The starting design was a 79-residue minibinder whose three helices lay against an ART-PolyVal-like domain-containing protein from Phyllobacteriaceae (the target sequence may be just one domain of it). All structures and binding effects described here were computed, not measured.

Target: MSESDNIVIGYHGSYREITQFSALRYEGVGGIYFTLAADVAWSYAKDAYIDEDNVPTVMTASLRIRKPFPMTGIESQELTIERIAELKAQGYDAVYGMTAPGEEVVEVAVFDPDQIEITAVEARSEPEPSLPRF

Starting binder: SSEEFIKLLEALEKQFELLKERRKNEEGTVKGLVAQIKANDPELSDKKAEKLAKKMFKKQPEVWDSALRKKLKEAIEAQ

Predicted structure:
């Protein structure tokens, strides 16, 4: 089952609409990152505000994933071109980012823009509810 | 169950150790975030991309910590 194509719904929060994600990974850039929760994406979009002209925006995408490699979200942010090439050579087409080893996946990075189908775009200036706290 | 609670505490401890190591590699991590941002918006200036990357660097631990804290809270309330 983990080696079958799966559709994962992911969200990407940004300072503006991204109409086509890029996989220009020749400079040591990791994969193309999505969160699995819309409210998390909105939290990123709100904090991505770097100019008055920015509009917090969340893209919803269907991600086609055949064989994800599990790691922590922290580790996934330090992927190199060499590491991604190694993972691809082993048949992996994505990484799953867990909050800690053995915990739930909260982020996904895909290696190829062809895996991404943007299905919705929402731009807002009104804040979303904050993440739950203890 | 007490077993699940203990596993969650161990997960929090491991996450804390990973975050400590991440802070030591801030420059490298921010550089990677800049590259990610510019891959999706090549016309964004380097200065703006770095500013955003630094914001993301600070934000990501809050997201990861909040997810584990939520599970711990649910485990406590189940008792």
């Amino acid at each position: 089952m983990s080696e079958s194509d799966n559709i994962v719904i992911g969200y990407h929060g940004s300072y503006r609409e991204i109409t086509q994600f890029s996989a220009l990974r020749y400079e040591g850039v990791g994969g193309i990152y999505f969160t699995l929760a819309a409210d998390v994406a909105w939290s990123y979009a709100k904090d991505a505000y770097i100019d008055e002209d920015n509009v917090p925006t969340v893209m919803t995408a269907s991600l086609r994933i055949r064989k994800p490699f599990p790691m922590t979200g922290i580790e996934s942010q330090e992927l190199t071109i060499e590491r991604i090439a190694e993972l691809k050579a082993q048949g992996y087409d994505a990484v799953y980012g867990m909050t800690a080893p053995g915990e739930e996946v909260v982020e996904v990075a895909v290696f190829d823009p062809d895996q991404i189908e943007i299905t919705a775009v929402e731009a807002r200036s009104e804040p979303e509810p904050s993440l739950p706290r203890f | 169950s007490s077993e699940e609670f203990i596993k969650l505490l161990e997960a929090l401890e491991k996450q804390f150790e990973l975050l400590k190591e991440r802070r030591k590699n801030e420059e490298g991590t921010v550089k990677g975030l800049v590259a990610q941002i510019k891959a999706n918006d090549p016309e964004l200036s380097d200065k703006k991309a770095e500013k955003l990357a630094k914001k993301m660097f600070k934000k990501q631990p809050e997201v990861w910590d909040s997810a584990l804290r939520k599970k711990l809270k649910e485990a406590i309330e189940a008792q």

On the binder's first helix, Leu18, Leu19 and Arg22 rested against target Ile74. The second helix and the following loop reached target Ser22, Tyr15 and Arg16. The third ran along the target helix carrying Tyr44 and Asp47 and placed Trp64 beside target Ile74 and Gln77. This design was the first template, meaning the best so far, on which each mutant was built and against which it was compared. Mutations always refer to the binder.

The first mutant, R69F, replaced a third-helix arginine that had no lasting contact with the target. Computed binding stayed about level, and the template was kept. Phe69 found no steady partner either, so the ring apparently added little to the interface.

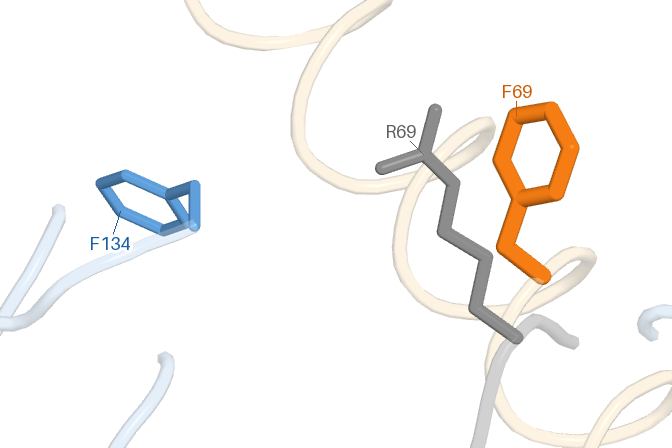
R69F near target Phe134, with the old side chain in gray, the new one in orange and target residues in blue. These views use one predicted model apiece and draw its polar contacts as dashes; only those that persist from model to model count as bonds in the text.

A39Y enlarged a second-helix alanine that only grazed target Ser22 and Leu24. Again computed binding hardly moved, and the mutation was set aside. Tyr39 did pack against both residues, but binder Asn40 lost its hydrogen bond to the Ser22 backbone, so gain and loss may have cancelled.

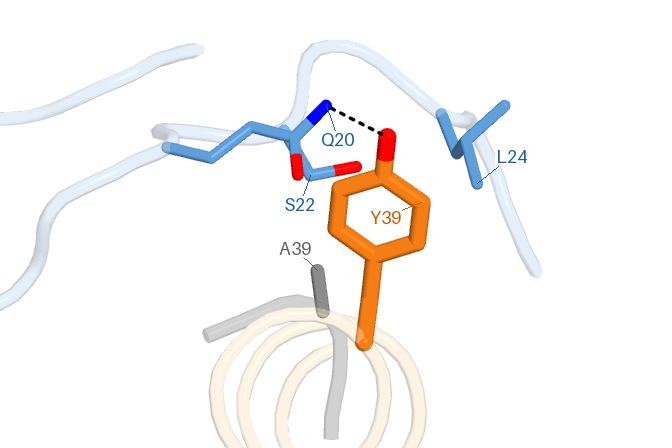
A39Y with target Gln20, Ser22 and Leu24, the old binder overlaid on the new pose.

A11E+Q36F changed first-helix Ala11, which touched target Glu103, and second-helix Gln36, which lay against target Tyr33. The pair was computed to be strongly unfavorable, and no reliable bound arrangement emerged. A glutamate beside Glu103 could be repelled, and phenylalanine is bulkier than glutamine and lacks its polar end, but either mutation could have been responsible.

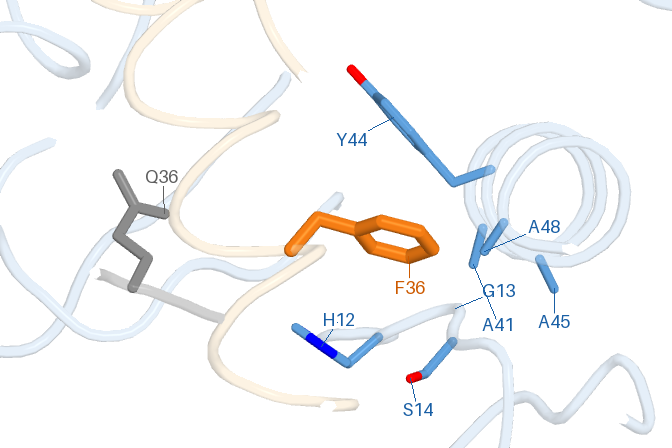
Q36F overlaid on the template's pose, near target His12, Tyr44 and Ala48.

R69H went back to the arginine with no steady target partner. Computed binding went down, so Arg69 stayed. His69 made no lasting contact either, and the contacts do not explain the drop. Loss of the charge alone seems insufficient, since phenylalanine had been tolerated.

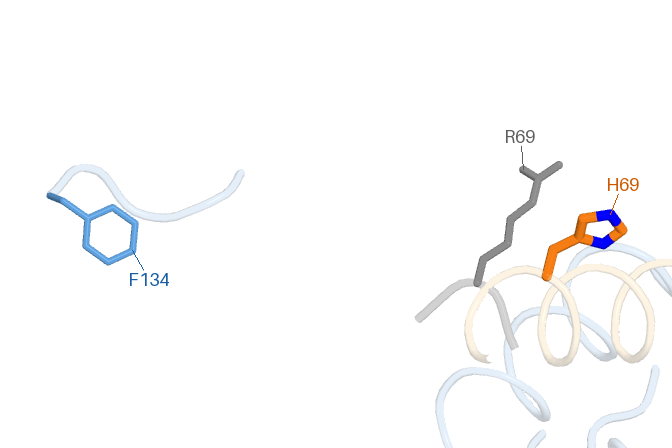
R69H near target Phe134.

K55Q+K59Y replaced two third-helix lysines. Lys55 hydrogen-bonded to the backbone of target Tyr49, while Lys59 lay along target Tyr44, hydrogen-bonded to Ser43 and formed a salt bridge with Asp47. Computed binding fell sharply, leaving no trustworthy model of the complex. Removing two positive charges beside an acidic patch is a plausible cause, though their shares cannot be separated.

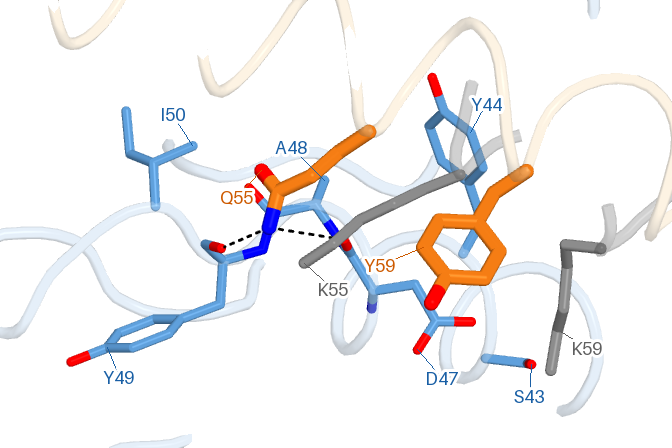
K55Q+K59Y beside target Ser43, Tyr44, Asp47 and Tyr49.

A11G removed the methyl group that touched target Glu103. The mutation was computed to be roughly neutral and was not kept. Gly11 had no steady contact, which suggests that the alanine's packing mattered little. That left open whether a glutamate here had done harm.

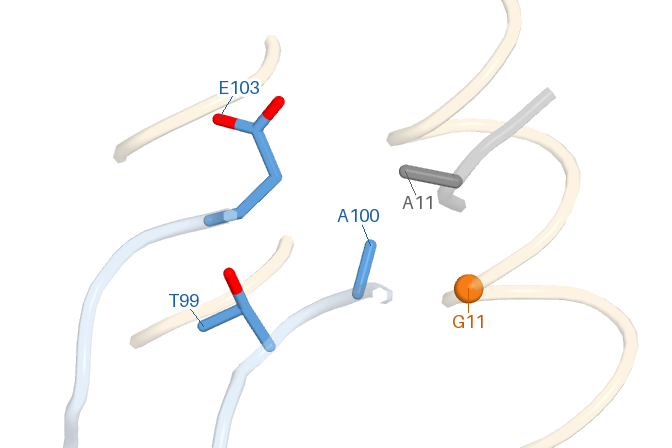
A11G beside target Thr99, Ala100 and Glu103.

K59P+L72R combined a change at the lysine bridging to target Asp47 with one at Leu72, farther along the third helix and without a steady target contact. The combination was computed to be very unfavorable, and the binder could not be placed with confidence. Proline cannot form the salt bridge and tends to break helices, while arginine might disturb the binder's own packing. Both Lys59 replacements had come with a second mutation, so the case for lysine remained circumstantial.

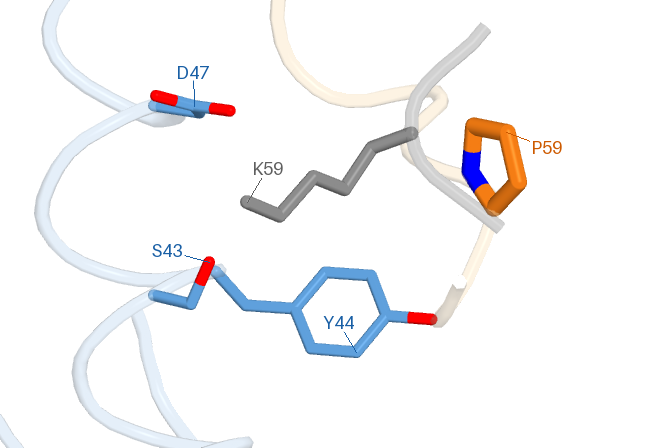
K59P overlaid on the template's pose, with target Ser43, Tyr44 and Asp47.

E13L+L18K altered the first helix, where Glu13 had no regular target partner and Leu18 packed against target Thr72 and Ile74. Computed binding went up, and this mutant became the template. Lys18 lay against target Glu75 and formed a salt bridge with it, while Leu13 stayed off the interface. Elsewhere, binder Lys7 paired with target Glu103 and binder Pro61 met Ile74. The Glu75 bridge is an appealing explanation, but leucine also favors helices, and neither mutation was tested alone.

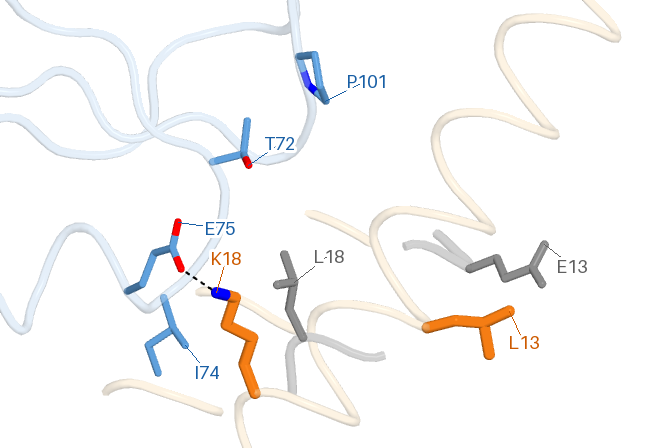
E13L+L18K with target Thr72, Ile74, Glu75 and Pro101.

In K48R+L52V, both mutations fell on the third helix. Lys48 touched target Ile50 and bridged to Asp51, and Leu52 nestled among target Tyr15, Ala48 and Ile50. This pair was computed to be unfavorable and was dropped. The binder shifted, with Arg48 retaining the lysine's contacts but Val52 reaching only Ala48. The shorter valine may have underfilled that hydrophobic spot, although the arginine could also have contributed.

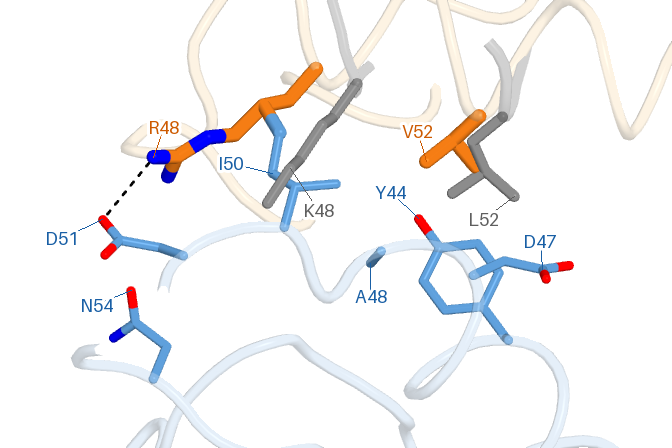
K48R+L52V with target Ala48, Ile50 and Asp51, the old binder overlaid on the new pose.

M56L replaced a third-helix methionine that had no persistent contact with the target. Computed binding rose, and the mutation joined E13L+L18K in the template. Leu56 packed against target Tyr44, probably because its branched, less flexible side chain presented a better surface to the ring. Binder Leu12 also met target Thr99 and binder Gln15 met Thr72, while the bridge from binder Lys7 to Glu103 disappeared.

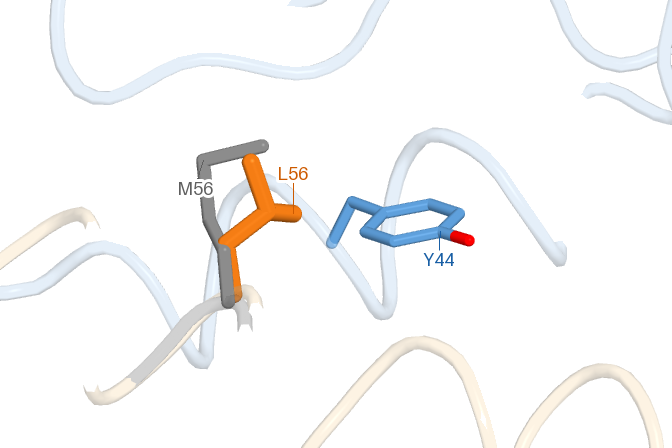
M56L beside target Tyr44.

Next came R22E+Q36L. In this template, first-helix Arg22 lay against target Ile74 and formed a salt bridge with Glu78, and Gln36 hydrogen-bonded to the backbone of target Val29 and Gly31. Computed binding dropped steeply, with no dependable pose. Glutamate would face a like charge at Glu78, and a leucine side chain cannot make those hydrogen bonds. Either could account for the loss, and as with Q36F, the effect of replacing Gln36 was not isolated.

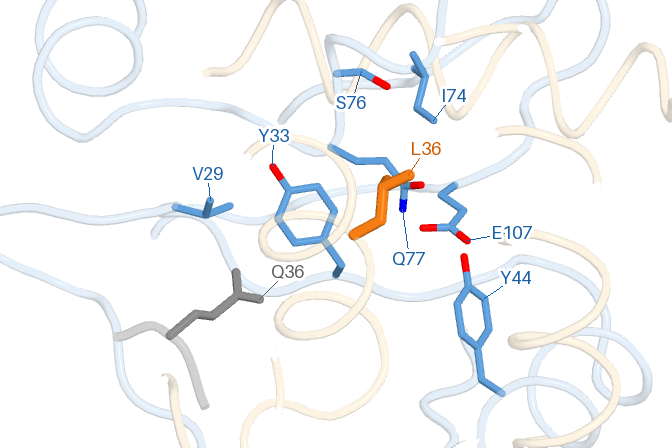
Q36L overlaid on the template's pose, with target Val29, Tyr33 and Tyr44.

Q15R put a longer, charged side chain in place of the first-helix glutamine that rested on target Thr72 and Gly73. On its own, this mutation was computed to be highly unfavorable. Arg15 packed against Ile74 instead, and binder Leu12, Pro61 and Lys71 lost their packing on target Thr99, Ile74 and Glu103, respectively. Arginine may have been too long for the space, unsettling its neighbors, so Gln15 stayed.

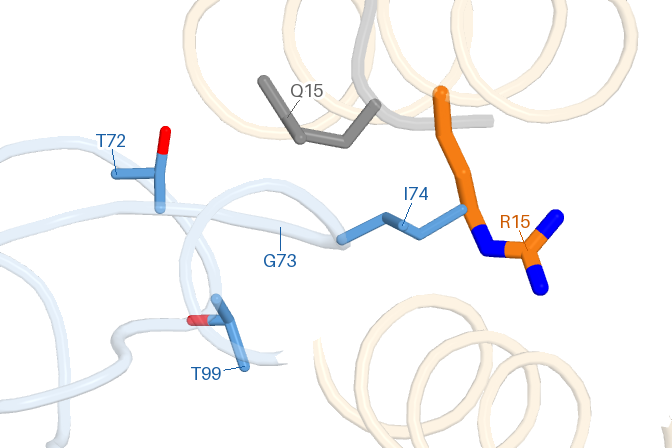
Q15R among target Thr72, Gly73, Ile74 and Thr99.

L68K changed a third-helix leucine that packed against target Thr99. Computed binding went down a long way, and the template stood. Lys68 still touched Thr99 and even hydrogen-bonded to its backbone, but binder Leu8, Leu12 and Gln15 lost contact with target Glu103, Thr99 and Thr72, respectively. The leucine probably helped seat both helices at this edge, and a new hydrogen bond did not make up for introducing a charge there.

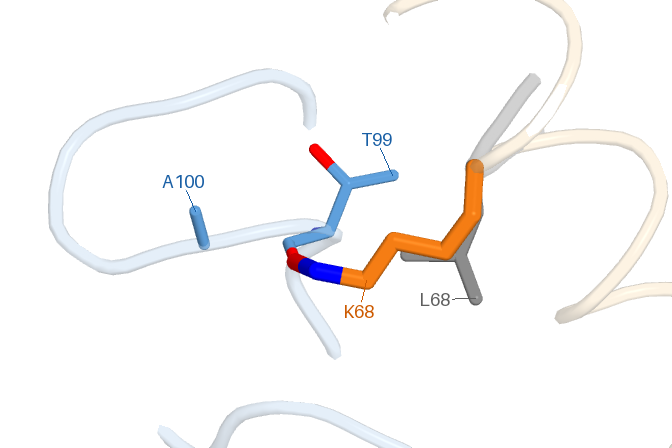
L68K beside target Thr99 and Ala100.

W64A+L68Y paired another change at that leucine with one at Trp64, which contacted target Gly73, Ile74, Gly97, Met98 and Val106, and both touched and hydrogen-bonded to Gln77. The result was a large fall in computed binding and no convincing bound pose. Alanine would leave most of the tryptophan's space empty. Still, position 68 had already proved sensitive, so the bulky tyrosine may have shared the blame.

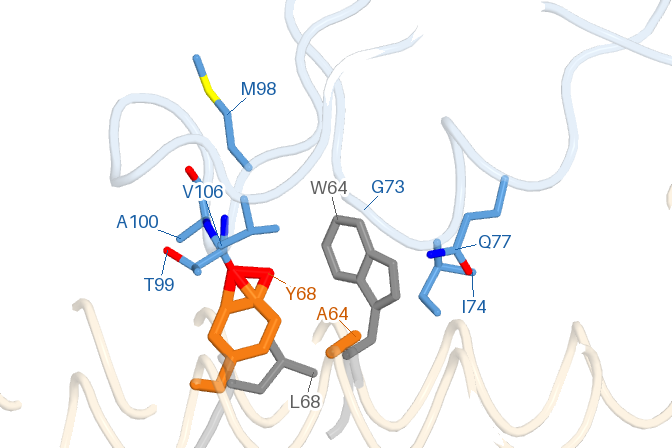
W64A+L68Y with target Ile74, Gln77, Met98, Thr99 and Val106.

Q60Y placed an aromatic ring where third-helix Gln60 touched both target Tyr44 and Gln77. It was computed to be severely unfavorable, and the complex could no longer be modelled reliably. With no new contacts to inspect, a reasonable guess is that the rigid ring did not fit between the two target helices.

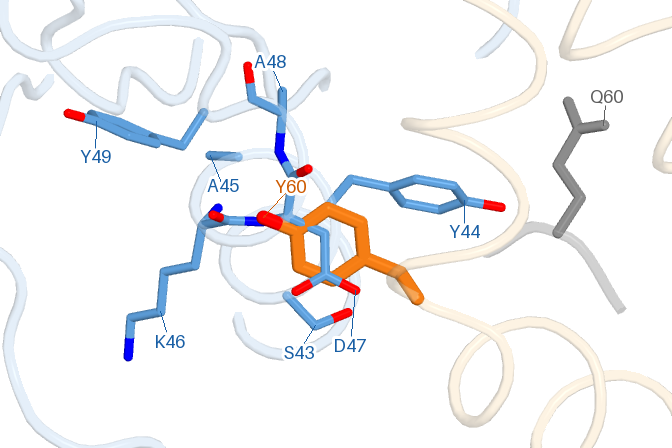
Q60Y overlaid on the template's pose, near target Ser43, Tyr44 and Asp47.

P61N replaced a proline within the third helix that rested against target Ile74. Computed binding went up, and the mutation was carried forward. Asn61 itself made no steady contact. Binder Gln60 now hydrogen-bonded to target Gln77 while Trp64 ceased to, and binder Gln36 packed against target Val29, though binder Lys51 and Lys55 lost contacts at target Ile50 and Tyr49. The benefit was probably indirect: restoring a backbone NH may have let the helix settle more comfortably.

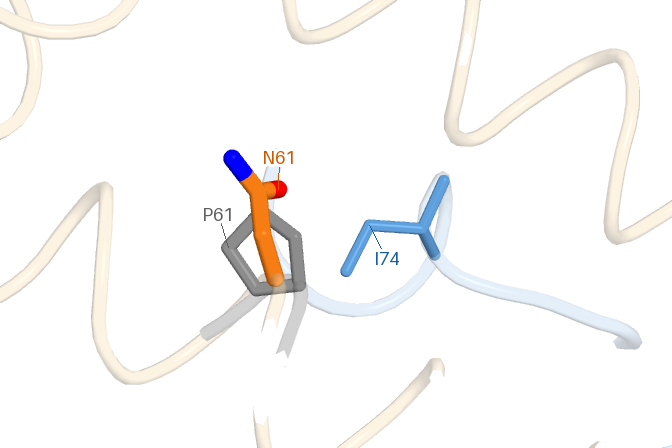
P61N beside target Ile74.

The best design overall carried E13L+L18K+M56L+P61N. Its computed binding was far above that of the starting design, and its interface was predicted with confidence.

Final binder: SSEEFIKLLEALLKQFEKLKERRKNEEGTVKGLVAQIKANDPELSDKKAEKLAKKLFKKQNEVWDSALRKKLKEAIEAQ

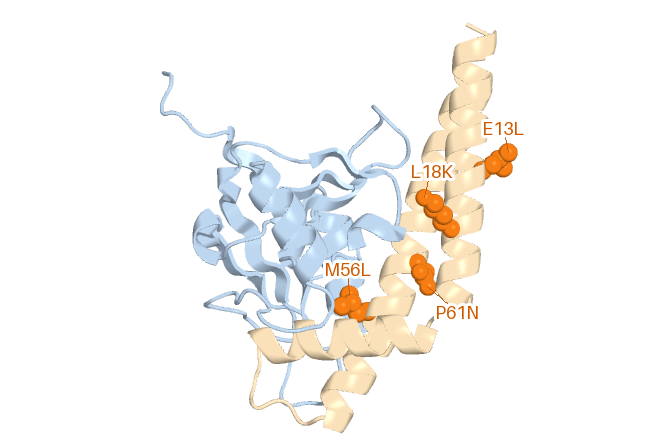
The final complex, with the target in pale blue, the binder in pale orange and the side chains that differ from the start as orange spheres.

For this target, the predictions favored a closely fitted core built on the binder's third helix. Leu56 and Val63 covered target Tyr44, Gln60 spanned Tyr44 and Gln77, Trp64 supplied a large aromatic surface between Ile74 and Val106, and Leu68 covered Thr99. Leu52 added hydrophobic packing near target Ala48. Single mutants most directly supported leucine at 56 and 68, glutamine at 15 and 60, and asparagine over proline at 61.

Around that core, the predictions favored complementary charges: binder Lys18, Arg22, Lys48, Lys59 and Lys71 faced target Glu75, Glu78, Asp51, Asp47 and Glu103, respectively, and binder Asp41 faced Arg16. Binder Gln36 and Asn40 offered amides to the backbone of target loops. These preferences were less certain, resting on paired mutations or modelled contacts alone.

The predictions argued against larger side chains at 15 and 60, a lysine at 68 and, more tentatively, shrinking 52 or 64 or removing the positive charges facing the target's acids. Extra positive charge was not favored everywhere, and it looked most useful where an acidic partner was within reach and the neighboring packing stayed intact.